The target is a DUF1971 domain-containing protein from Rhodobacterales.

Target sequence: MTDMLPKNAVHYATSRFTHETLPDKLRKDHSTKAGVWGLLVVQSGELLLRREDKEDFVITAGEVAVFAPQEVHSIEAMDNVEFEVQFHRQEAPDAA

Starting nanobody, numbered sequentially along its chain: QVQLQESGGGLVQAGGSLRLSCAASGRTSGIAMMGWFRQAPGTEREFVAAINVKSRRTYYADSVKGRFTISIDKAKNTVYLQMNSLKPEDTAVYYCAAYVLKSPSEVEFYWGQGTQVTVSS

Folding the sequences together gives this model.
Amino acid sequence: MTDMLPKNAVHYATSRFTHETLPDKLRKDHSTKAGVWGLLVVQSGELLLRREDKEDFVITAGEVAVFAPQEVHSIEAMDNVEFEVQFHRQEAPDAA
Amino acid sequence: QVQLQESGGGLVQAGGSLRLSCAASGRTSGIAMMGWFRQAPGTEREFVAAINVKSRRTYYADSVKGRFTISIDKAKNTVYLQMNSLKPEDTAVYYCAAYVLKSPSEVEFYWGQGTQVTVSS
């Protein structure tokens, strides 16, 4: 169920992290609320993304990953990693 | 600025196959991920498949796993969707999408104009 962002998703917040600043909450299994997507962007170094029903993904600089609303995931950050999560929300569904 | 051009859509009988292509042109050096969505009339646009360009990791919606295969030719900046064992519920406009890193923190999102796939029973 790894997805790309839906067309109607709108960026509304960004959180930036390093190995030292990554909160313990994100190192444990967690998810976003319904309608909230995360776009994970690695700027330097690497991290390990674990998602429920998917193989672990070592993400390096120049790569991105998406986590869908309510998708359970956790992040293991390696030393010297810099990354951010760009949060998007769907406004109204595109029904047409 | 990146342009995406889909091709390969058409009319096919249930059980048949089609191969979609999406060629990216313009400033393509920062493309990080490419994929496909689809939309049938009266429905939300739904994810079909994606590929990470660097790692070649692939992702599929549950409804297409085992029937569709996404692949990429990096030299041509072209992503393909091989669609086998097609069903009438696969009927939709298929849209290519790309995520392009303009800078370490700036991601741009591009969409193609779509190609119609019609699966008759």
């Amino acid at each position: 169920m790894t997805d790309m962002l839906p067309k109607n998703a709108v960026h509304y917040a960004t959180s930036r992290f390093t190995h030292e600043t990554l909160p313990d909450k994100l190192r444990k299994d967690h998810s976003t609320k319904a309608g909230v997507w995360g776009l994970l962007v690695v700027q330097s170094g690497e991290l390990l993304l674990r998602r429920e029903d998917k193989e672990d993904f070592v993400i390096t600089a120049g790569e991105v990953a998406v986590f869908a609303p309510q998708e359970v995931h956790s992040i293991e950050a390696m030393d010297n990693v810099e990354f951010e999560v760009q949060f998007h929300r769907q406004e109204a569904p595109d029904a047409a | 600025q990146v342009q995406l051009q889909e091709s390969g859509g058409g009319l096919v009988q249930a059980g048949g196959s089609l191969r979609l292509s999406c060629a990216a042109s313009g400033r393509t050096s920062g493309i990080a991920m490419m994929g496909w969505f689809r939309q049938a009339p009266g429905t939300e646009r739904e994810f079909v498949a994606a590929i990470n360009v660097k790692s070649r990791r692939t992702y599929y919606a549950d409804s297409v796993k085992g029937r569709f295969t996404i692949s990429i030719d990096k030299a041509k900046n072209t992503v393909y969707l091989q669609m086998n064992s097609l069903k009438p519920e696969d009927t939709a406009v298929y849209y290519c999408a790309a995520y392009v890193l303009k800078s370490p923190s700036e991601v741009e999102f591009y969409w193609g104009q779509g190609t119609q796939v019609t699966v008759s029973s």

All structures and binding effects here are computed rather than measured, and they may be mistaken.

Problem: In round 1, what comes of mutating the binder's CDR3 serine 105 to arginine?

Solution: The mutation is predicted to boost binding and enters the template, the best design so far. Ser105 hydrogen-bonds to the target's Gln43 and Glu84. Arg105 lies against both, keeps a backbone hydrogen bond to Gln86 and forms a salt bridge with Glu84, which probably outweighs repulsion from the target's nearby Arg16.

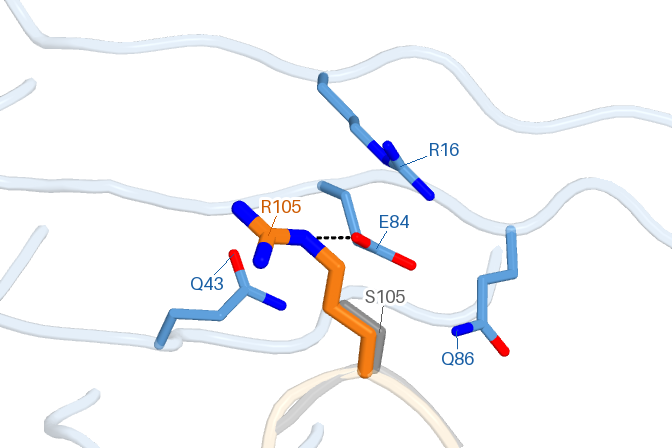
Serine 105 to arginine beside target Arg16, Gln43, Glu84 and Gln86, with the old side chain gray, the new one orange and target residues blue. Here and below, any dashes link polar atoms that lie close in one sampled model; the text follows the consensus of the predictions, so the two can differ.

Problem: How does lysine 54 to tyrosine, in the binder's CDR2, fare in round 2?

Solution: It is predicted to be damaging, so the template stands. Lys54 hydrogen-bonds to the target's Thr60 and rests against Glu63. Tyrosine touches Gly62 and Glu63, but gives up that bond and a positive charge beside an acidic residue.

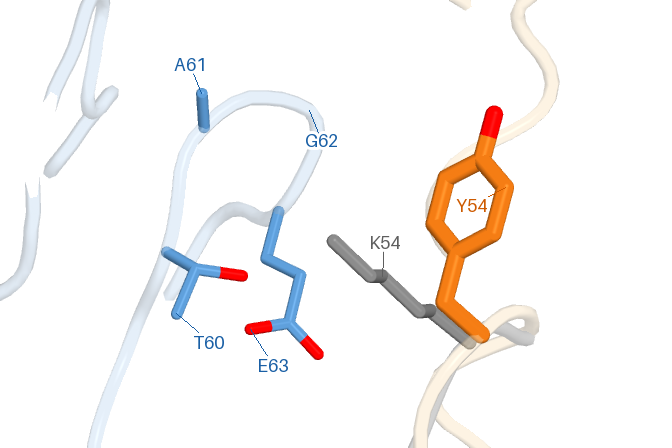
Lysine 54 to tyrosine, with target Thr60, Ala61, Gly62 and Glu63.

Problem: Round 3 changes CDR2 tyrosine 59 to tryptophan. What follows?

Solution: Tryptophan is predicted to be tolerated, with no real gain, and is not kept. It retains tyrosine's contact with the target's Asp3 and also reaches Phe57, but the extra aromatic surface seems to add little.

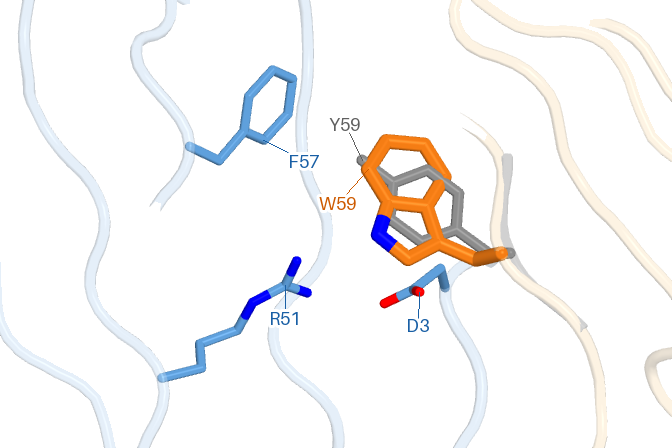
Tyrosine 59 to tryptophan, with target Asp3, Arg51 and Phe57.

Problem: What does CDR2 serine 55 to aspartate do in round 4?

Solution: This mutation is predicted to diminish binding and is dropped. Ser55 only grazes the target's Phe57 and Glu63. Aspartate puts a negative charge close to Glu63, making repulsion the likely cause.

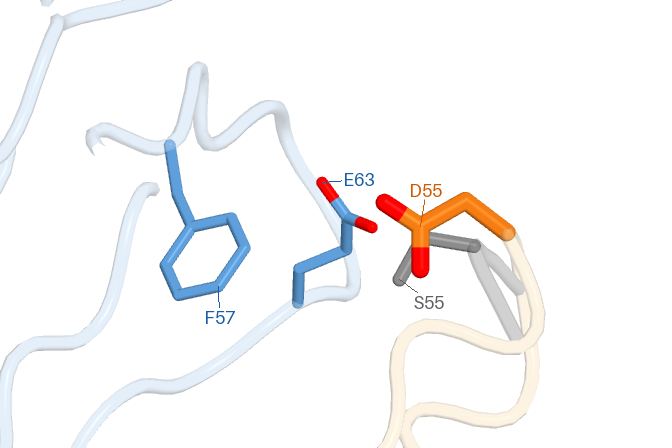
Serine 55 to aspartate, with target Phe57 and Glu63.

Problem: In round 5, what is the effect of CDR3 tyrosine 99 to phenylalanine?

Solution: It is predicted to be severely damaging and is discarded. Tyr99 nestles against the target's Met4, Leu5 and Leu39 and hydrogen-bonds to the Leu5 backbone. With phenylalanine, the binder cannot be placed reliably on the target. Only a hydroxyl group is missing, which suggests that its hydrogen bond is an important anchor.

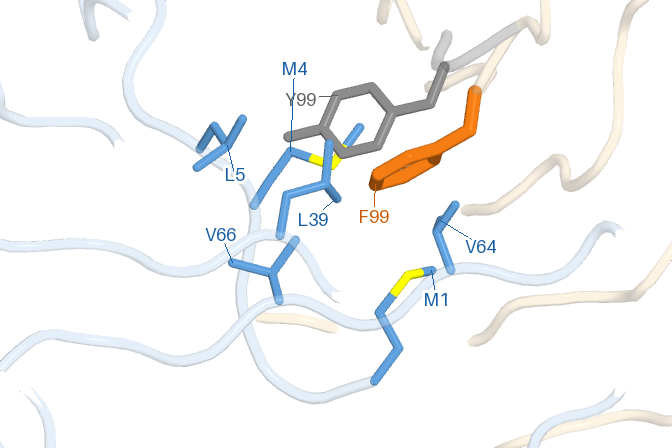
Tyrosine 99 to phenylalanine, with target residues including Met4, Leu5 and Leu39.

Problem: Round 6 combines methionine 33 to tyrosine and methionine 34 to threonine in CDR1 with proline 104 to leucine in CDR3. How does the set perform?

Solution: The set is predicted to diminish binding sharply, and the template is unchanged. Tyr33 adds the target's Val64 to its Met4 contact, position 34 still only brushes Met4, and Leu104 keeps the backbone bond to Gln43 while leaning on that residue. Elsewhere, the binder's Phe47 loses target Met4 and its Phe109 loses target Leu39. No single mutation can be blamed.

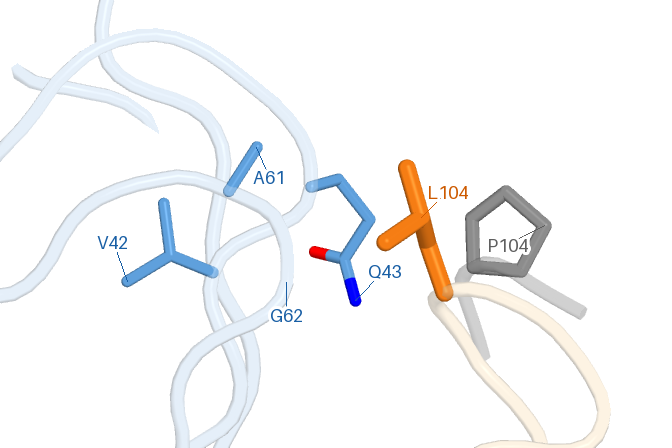
Proline 104 to leucine, with target Val42, Gln43, Ala61 and Gly62.

Problem: What happens in round 7 with CDR1 glycine 35 to alanine?

Solution: Alanine is predicted to be highly damaging, so glycine stays. Gly35 lightly touches the target's Met4, whereas Ala35 makes no lasting contact. The binder shifts, and its Met33 and Phe47 both lose Met4. Even a methyl group may crowd the space that this methionine occupies.

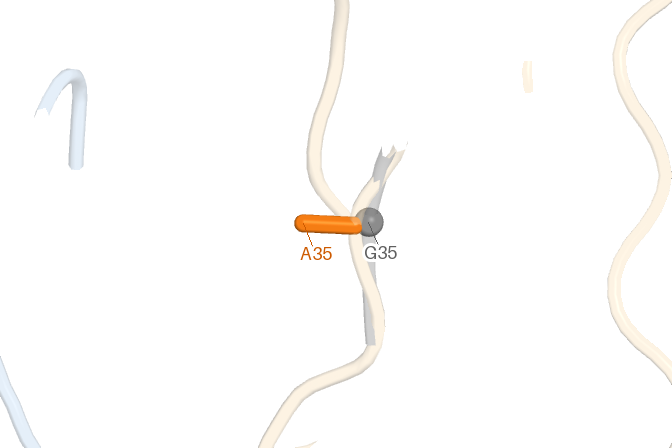
Glycine 35 to alanine, with the old binder laid onto the new pose and no target residue near enough to draw.

Problem: Round 8 joins lysine 54 to aspartate with two CDR3 mutations, leucine 101 to isoleucine and phenylalanine 109 to isoleucine. What results?

Solution: A steep fall in binding is predicted, and none is kept. In the template, Lys54 bonds to the target's Thr60, Leu101 covers Gly62 and Val64, and Phe109 covers Leu5 and Leu39. The variant has no dependable modelled arrangement. Aspartate might repel the target's Glu63, but the three effects cannot be separated.

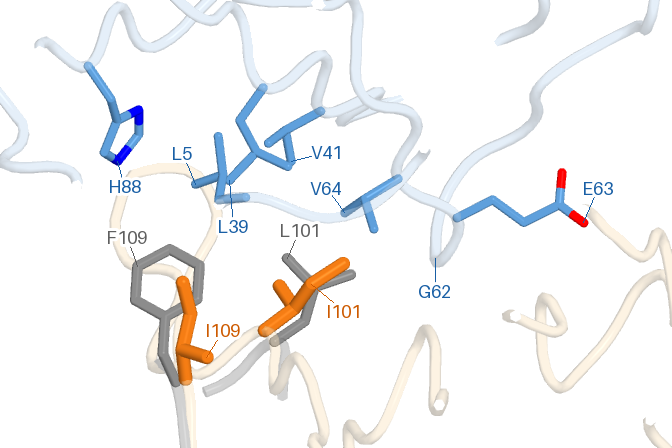
Leucine 101 and phenylalanine 109 to isoleucine, with target residues including Leu5, Leu39, Gly62 and Val64.

Problem: How does CDR2 arginine 57 to isoleucine turn out in round 9?

Solution: Isoleucine is predicted to be advantageous and joins Arg105 in the template. Arginine hydrogen-bonds to the backbone of the target's Asp56 and lies against the target's Phe57. Isoleucine keeps only the latter contact, and a compact hydrophobic side chain may suit that ring better. The binder's Ser55 also settles against the ring, and its Tyr59 gains a hydrogen bond to target Arg51.

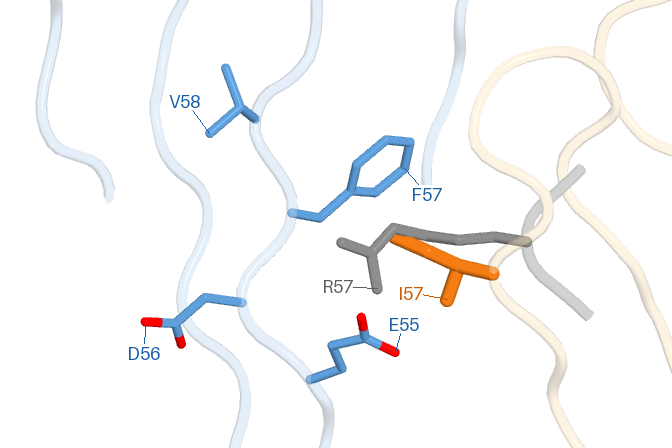
Arginine 57 to isoleucine, with target Glu55, Asp56, Phe57 and Val58.

Problem: Round 10 tries lysine 54 to tyrosine on this template. What is the outcome?

Solution: Here it is predicted to be tolerated, though it brings no gain and is not adopted. Tyrosine again loses the bond to the target's Thr60 while staying against Glu63. The contacts do not explain the difference from round 2, but the cost of a mutation can depend on its background.

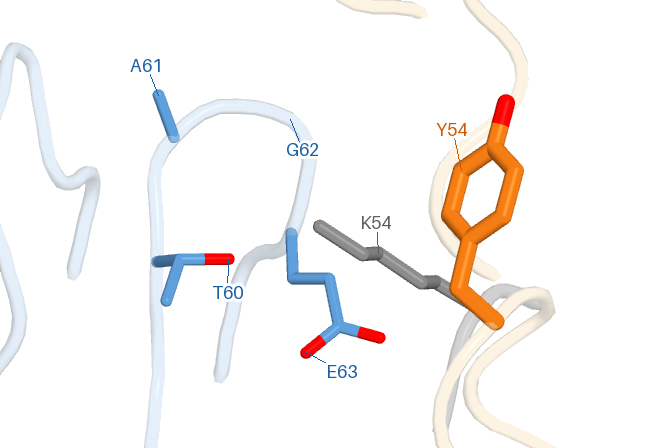
Lysine 54 to tyrosine, with target Thr60, Ala61, Gly62 and Glu63.

Problem: What do CDR1 alanine 32 to phenylalanine, serine 55 to alanine and arginine 105 to lysine do together in round 11?

Solution: They are predicted to be very damaging and are set aside. In the template, Ala32 meets the target's Val64, Ser55 meets Phe57 and Arg105 pairs with Glu84. No trustworthy complex emerges for the variant. A ring may be too bulky at position 32, although that mutation is never tested alone.

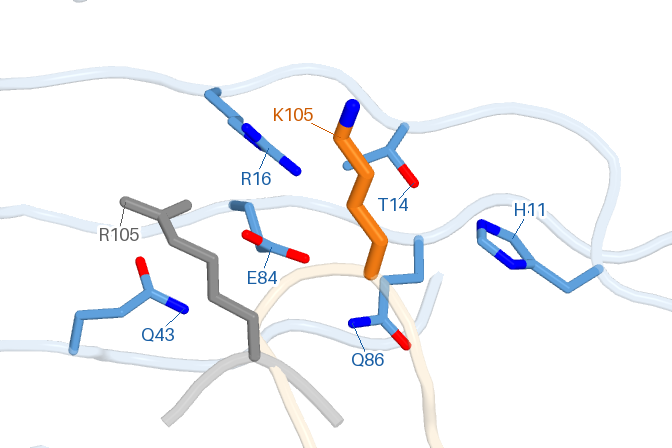
Arginine 105 to lysine, laid onto the earlier design's pose, with target residues including Arg16, Gln43, Glu84 and Gln86.

Problem: In round 12, what follows from glycine 35 to isoleucine?

Solution: The mutation is predicted to diminish binding greatly and is rejected. Isoleucine presses on the target's Met4, which glycine only skims. However, the binder's Ala50 loses Met4 and its Lys54 loses the bond to Thr60, so the added bulk seems to disturb the wider fit.

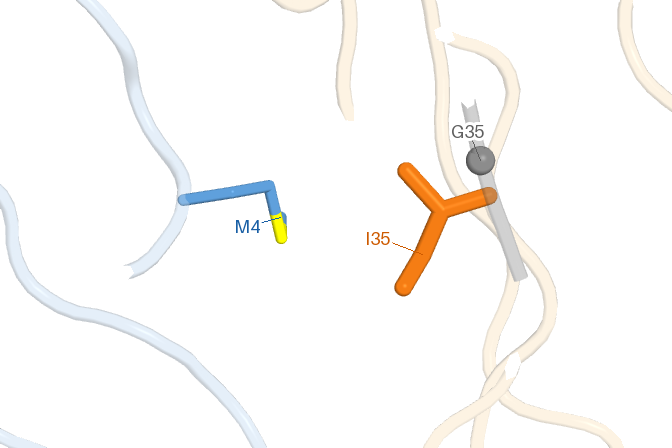
Glycine 35 to isoleucine, with target Met4.

Problem: Round 13 changes phenylalanine 109 to leucine. How does it fare?

Solution: Leucine is predicted to be damaging, leaving the template as it is. Phe109 sits against the target's Leu5 and Leu39, while Leu109 makes only glancing contact with Met4 and Leu5. The smaller side chain probably gives up packing without supplying anything in return.

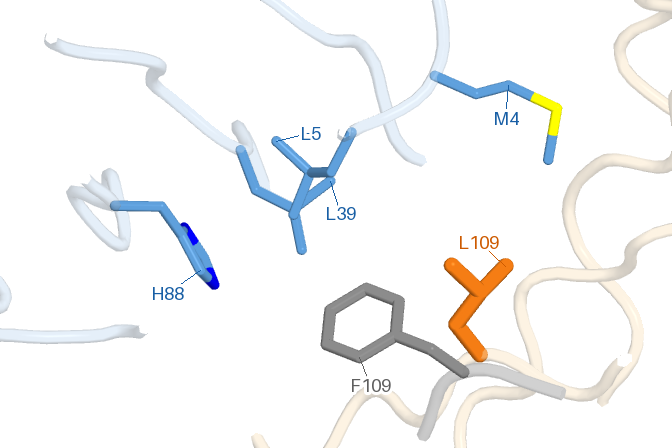
Phenylalanine 109 to leucine, with target Met4, Leu5, Leu39 and His88.

Problem: What about glycine 35 to methionine, in round 14?

Solution: This is predicted to be strongly damaging, and glycine again stays. Met35 makes fuller contact with the target's Met4, but the binder's Arg45 parts from target Lys7 and its Lys54 loses the Thr60 bond. Small, branched and flexible replacements all fare badly, suggesting there is no room for a side chain.

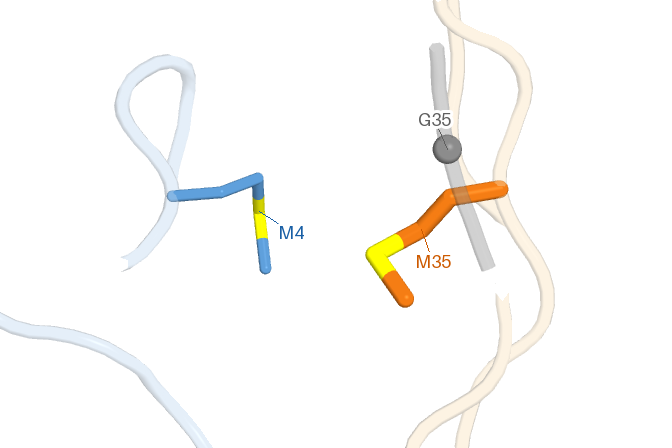
Glycine 35 to methionine, with target Met4.

Problem: Round 15 brings tyrosine 59 to phenylalanine, leucine 101 to tyrosine and proline 104 to phenylalanine. What is their joint effect?

Solution: Together they are predicted to diminish binding heavily, so none is retained. Phe59 loses the hydrogen bond to the target's Arg51, while Phe104 keeps the backbone bond to Gln43. Tyr101 extends leucine's reach to target Val41 and Glu63 and hydrogen-bonds to the Val42 and Glu63 backbones. The contacts do not readily explain so large a loss. As in round 6, Pro104 is replaced, so its rigidity may matter.

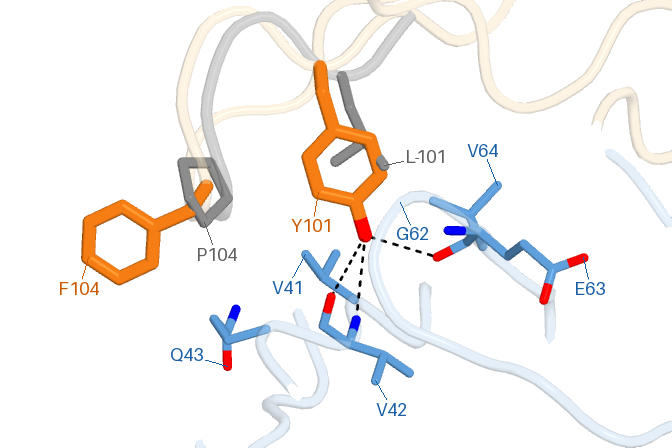
Leucine 101 to tyrosine and proline 104 to phenylalanine, with target Val41 to Gln43 and Gly62 to Val64.

Problem: In round 16, what comes of serine 55 to leucine, isoleucine 57 to phenylalanine and tyrosine 99 to valine?

Solution: The trio is predicted to be deeply damaging and is dropped. The template's Ser55 and Ile57 both touch the target's Phe57, and Tyr99 bonds to the Leu5 backbone. The variant's position on the target is uncertain. Losing the Tyr99 hydroxyl could suffice, judging by round 5, though the other mutations may contribute.

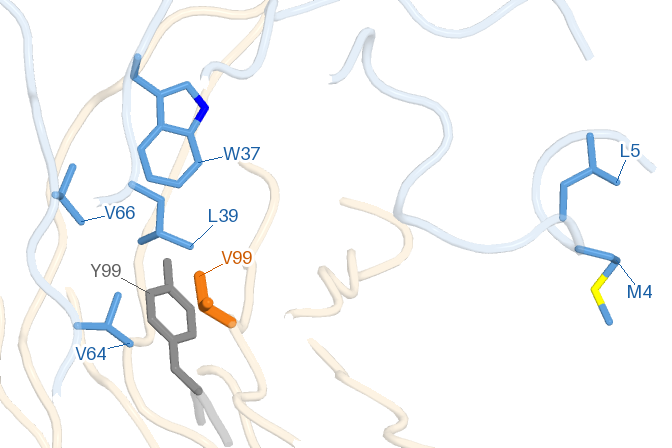
Tyrosine 99 to valine, with target residues including Met4, Leu5 and Leu39.

Problem: Round 17 groups methionine 34 to isoleucine, tyrosine 59 to lysine and phenylalanine 109 to serine. What happens?

Solution: The group is predicted to diminish binding, and the template holds. Position 34 remains marginal to the target's Met4. Lys59 touches Met1 and Asp3, but trades the Arg51 hydrogen bond for a positive charge near the target's Arg51 and Lys54. Ser109 loses Leu5 and Leu39. Both repulsion and lost packing are plausible causes.

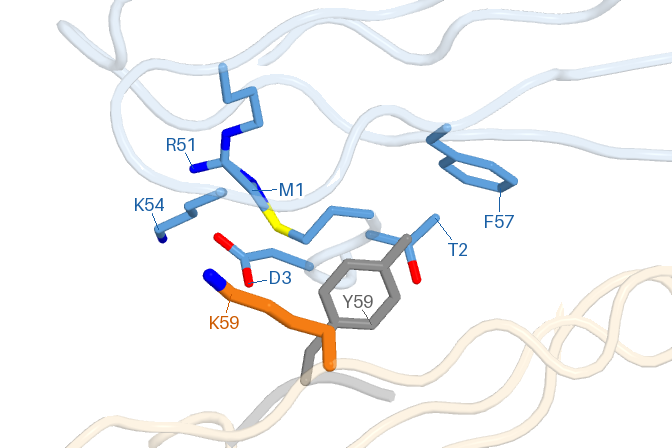
Tyrosine 59 to lysine, with target residues including Met1, Asp3, Arg51 and Lys54.

Problem: How do tyrosine 59 to glutamine, leucine 101 to tyrosine and phenylalanine 109 to arginine perform in round 18?

Solution: The combination is predicted to be advantageous and becomes the template. Gln59 gives up target Arg51 but lies uncharged against the target's Met1, Asp3 and Lys54. Tyr101 again bonds to the Val42 and Glu63 backbones. Arg109 leaves Leu39, stays against Leu5 and hydrogen-bonds to the backbones of Leu5, Pro6 and Lys7. These new bonds may drive the gain, but credit belongs to the set, especially as Tyr101 also appears in round 15.

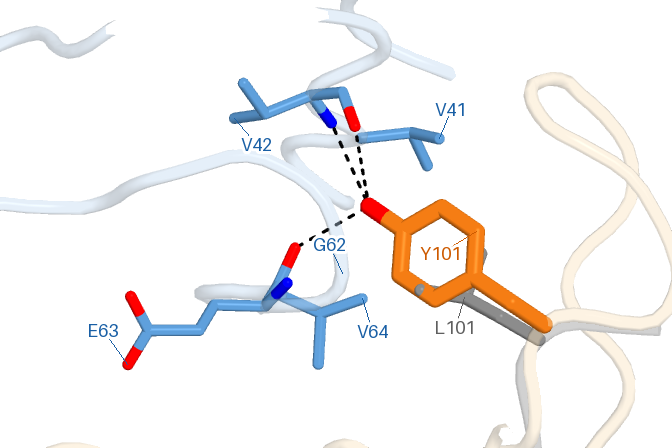
Leucine 101 to tyrosine, with target Val41, Val42, Gly62, Glu63 and Val64.

The best design overall carries Ile57, Gln59, Tyr101, Arg105 and Arg109. It has a confidently modelled interface and is predicted to bind far better than the starting nanobody.

Final sequence: QVQLQESGGGLVQAGGSLRLSCAASGRTSGIAMMGWFRQAPGTEREFVAAINVKSRITQYADSVKGRFTISIDKAKNTVYLQMNSLKPEDTAVYYCAAYVYKSPREVERYWGQGTQVTVSS

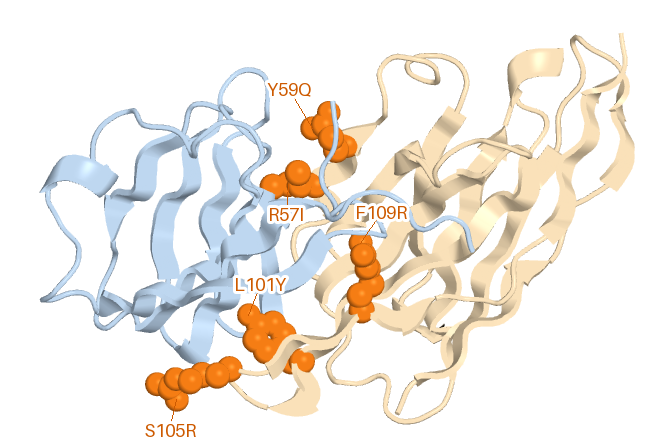
The whole final complex, with the target pale blue, the binder pale orange and side chains that differ from the start as orange spheres.

For this target, the predictions favor a binder that cradles the N-terminal Met4 with Met33, Phe37, Phe47, Ala50 and Tyr99, while keeping glycine at 35 and the Tyr99 hydroxyl for the target's Leu5 backbone. They favor arginine at 105 opposite target Glu84, and hydrophobic isoleucine at 57 against target Phe57. As a set, they also favor neutral glutamine at 59 with tyrosine at 101 and arginine at 109, the latter two bonding to exposed target backbone.

They disfavor any added bulk at binder position 35, negative charge near target Glu63, and a smaller side chain at 109 that offers no replacement bonds. More tentatively, since the evidence comes from combined mutations, they argue against replacing the binder's Pro104, enlarging its Ala32 or placing a positive charge at 59.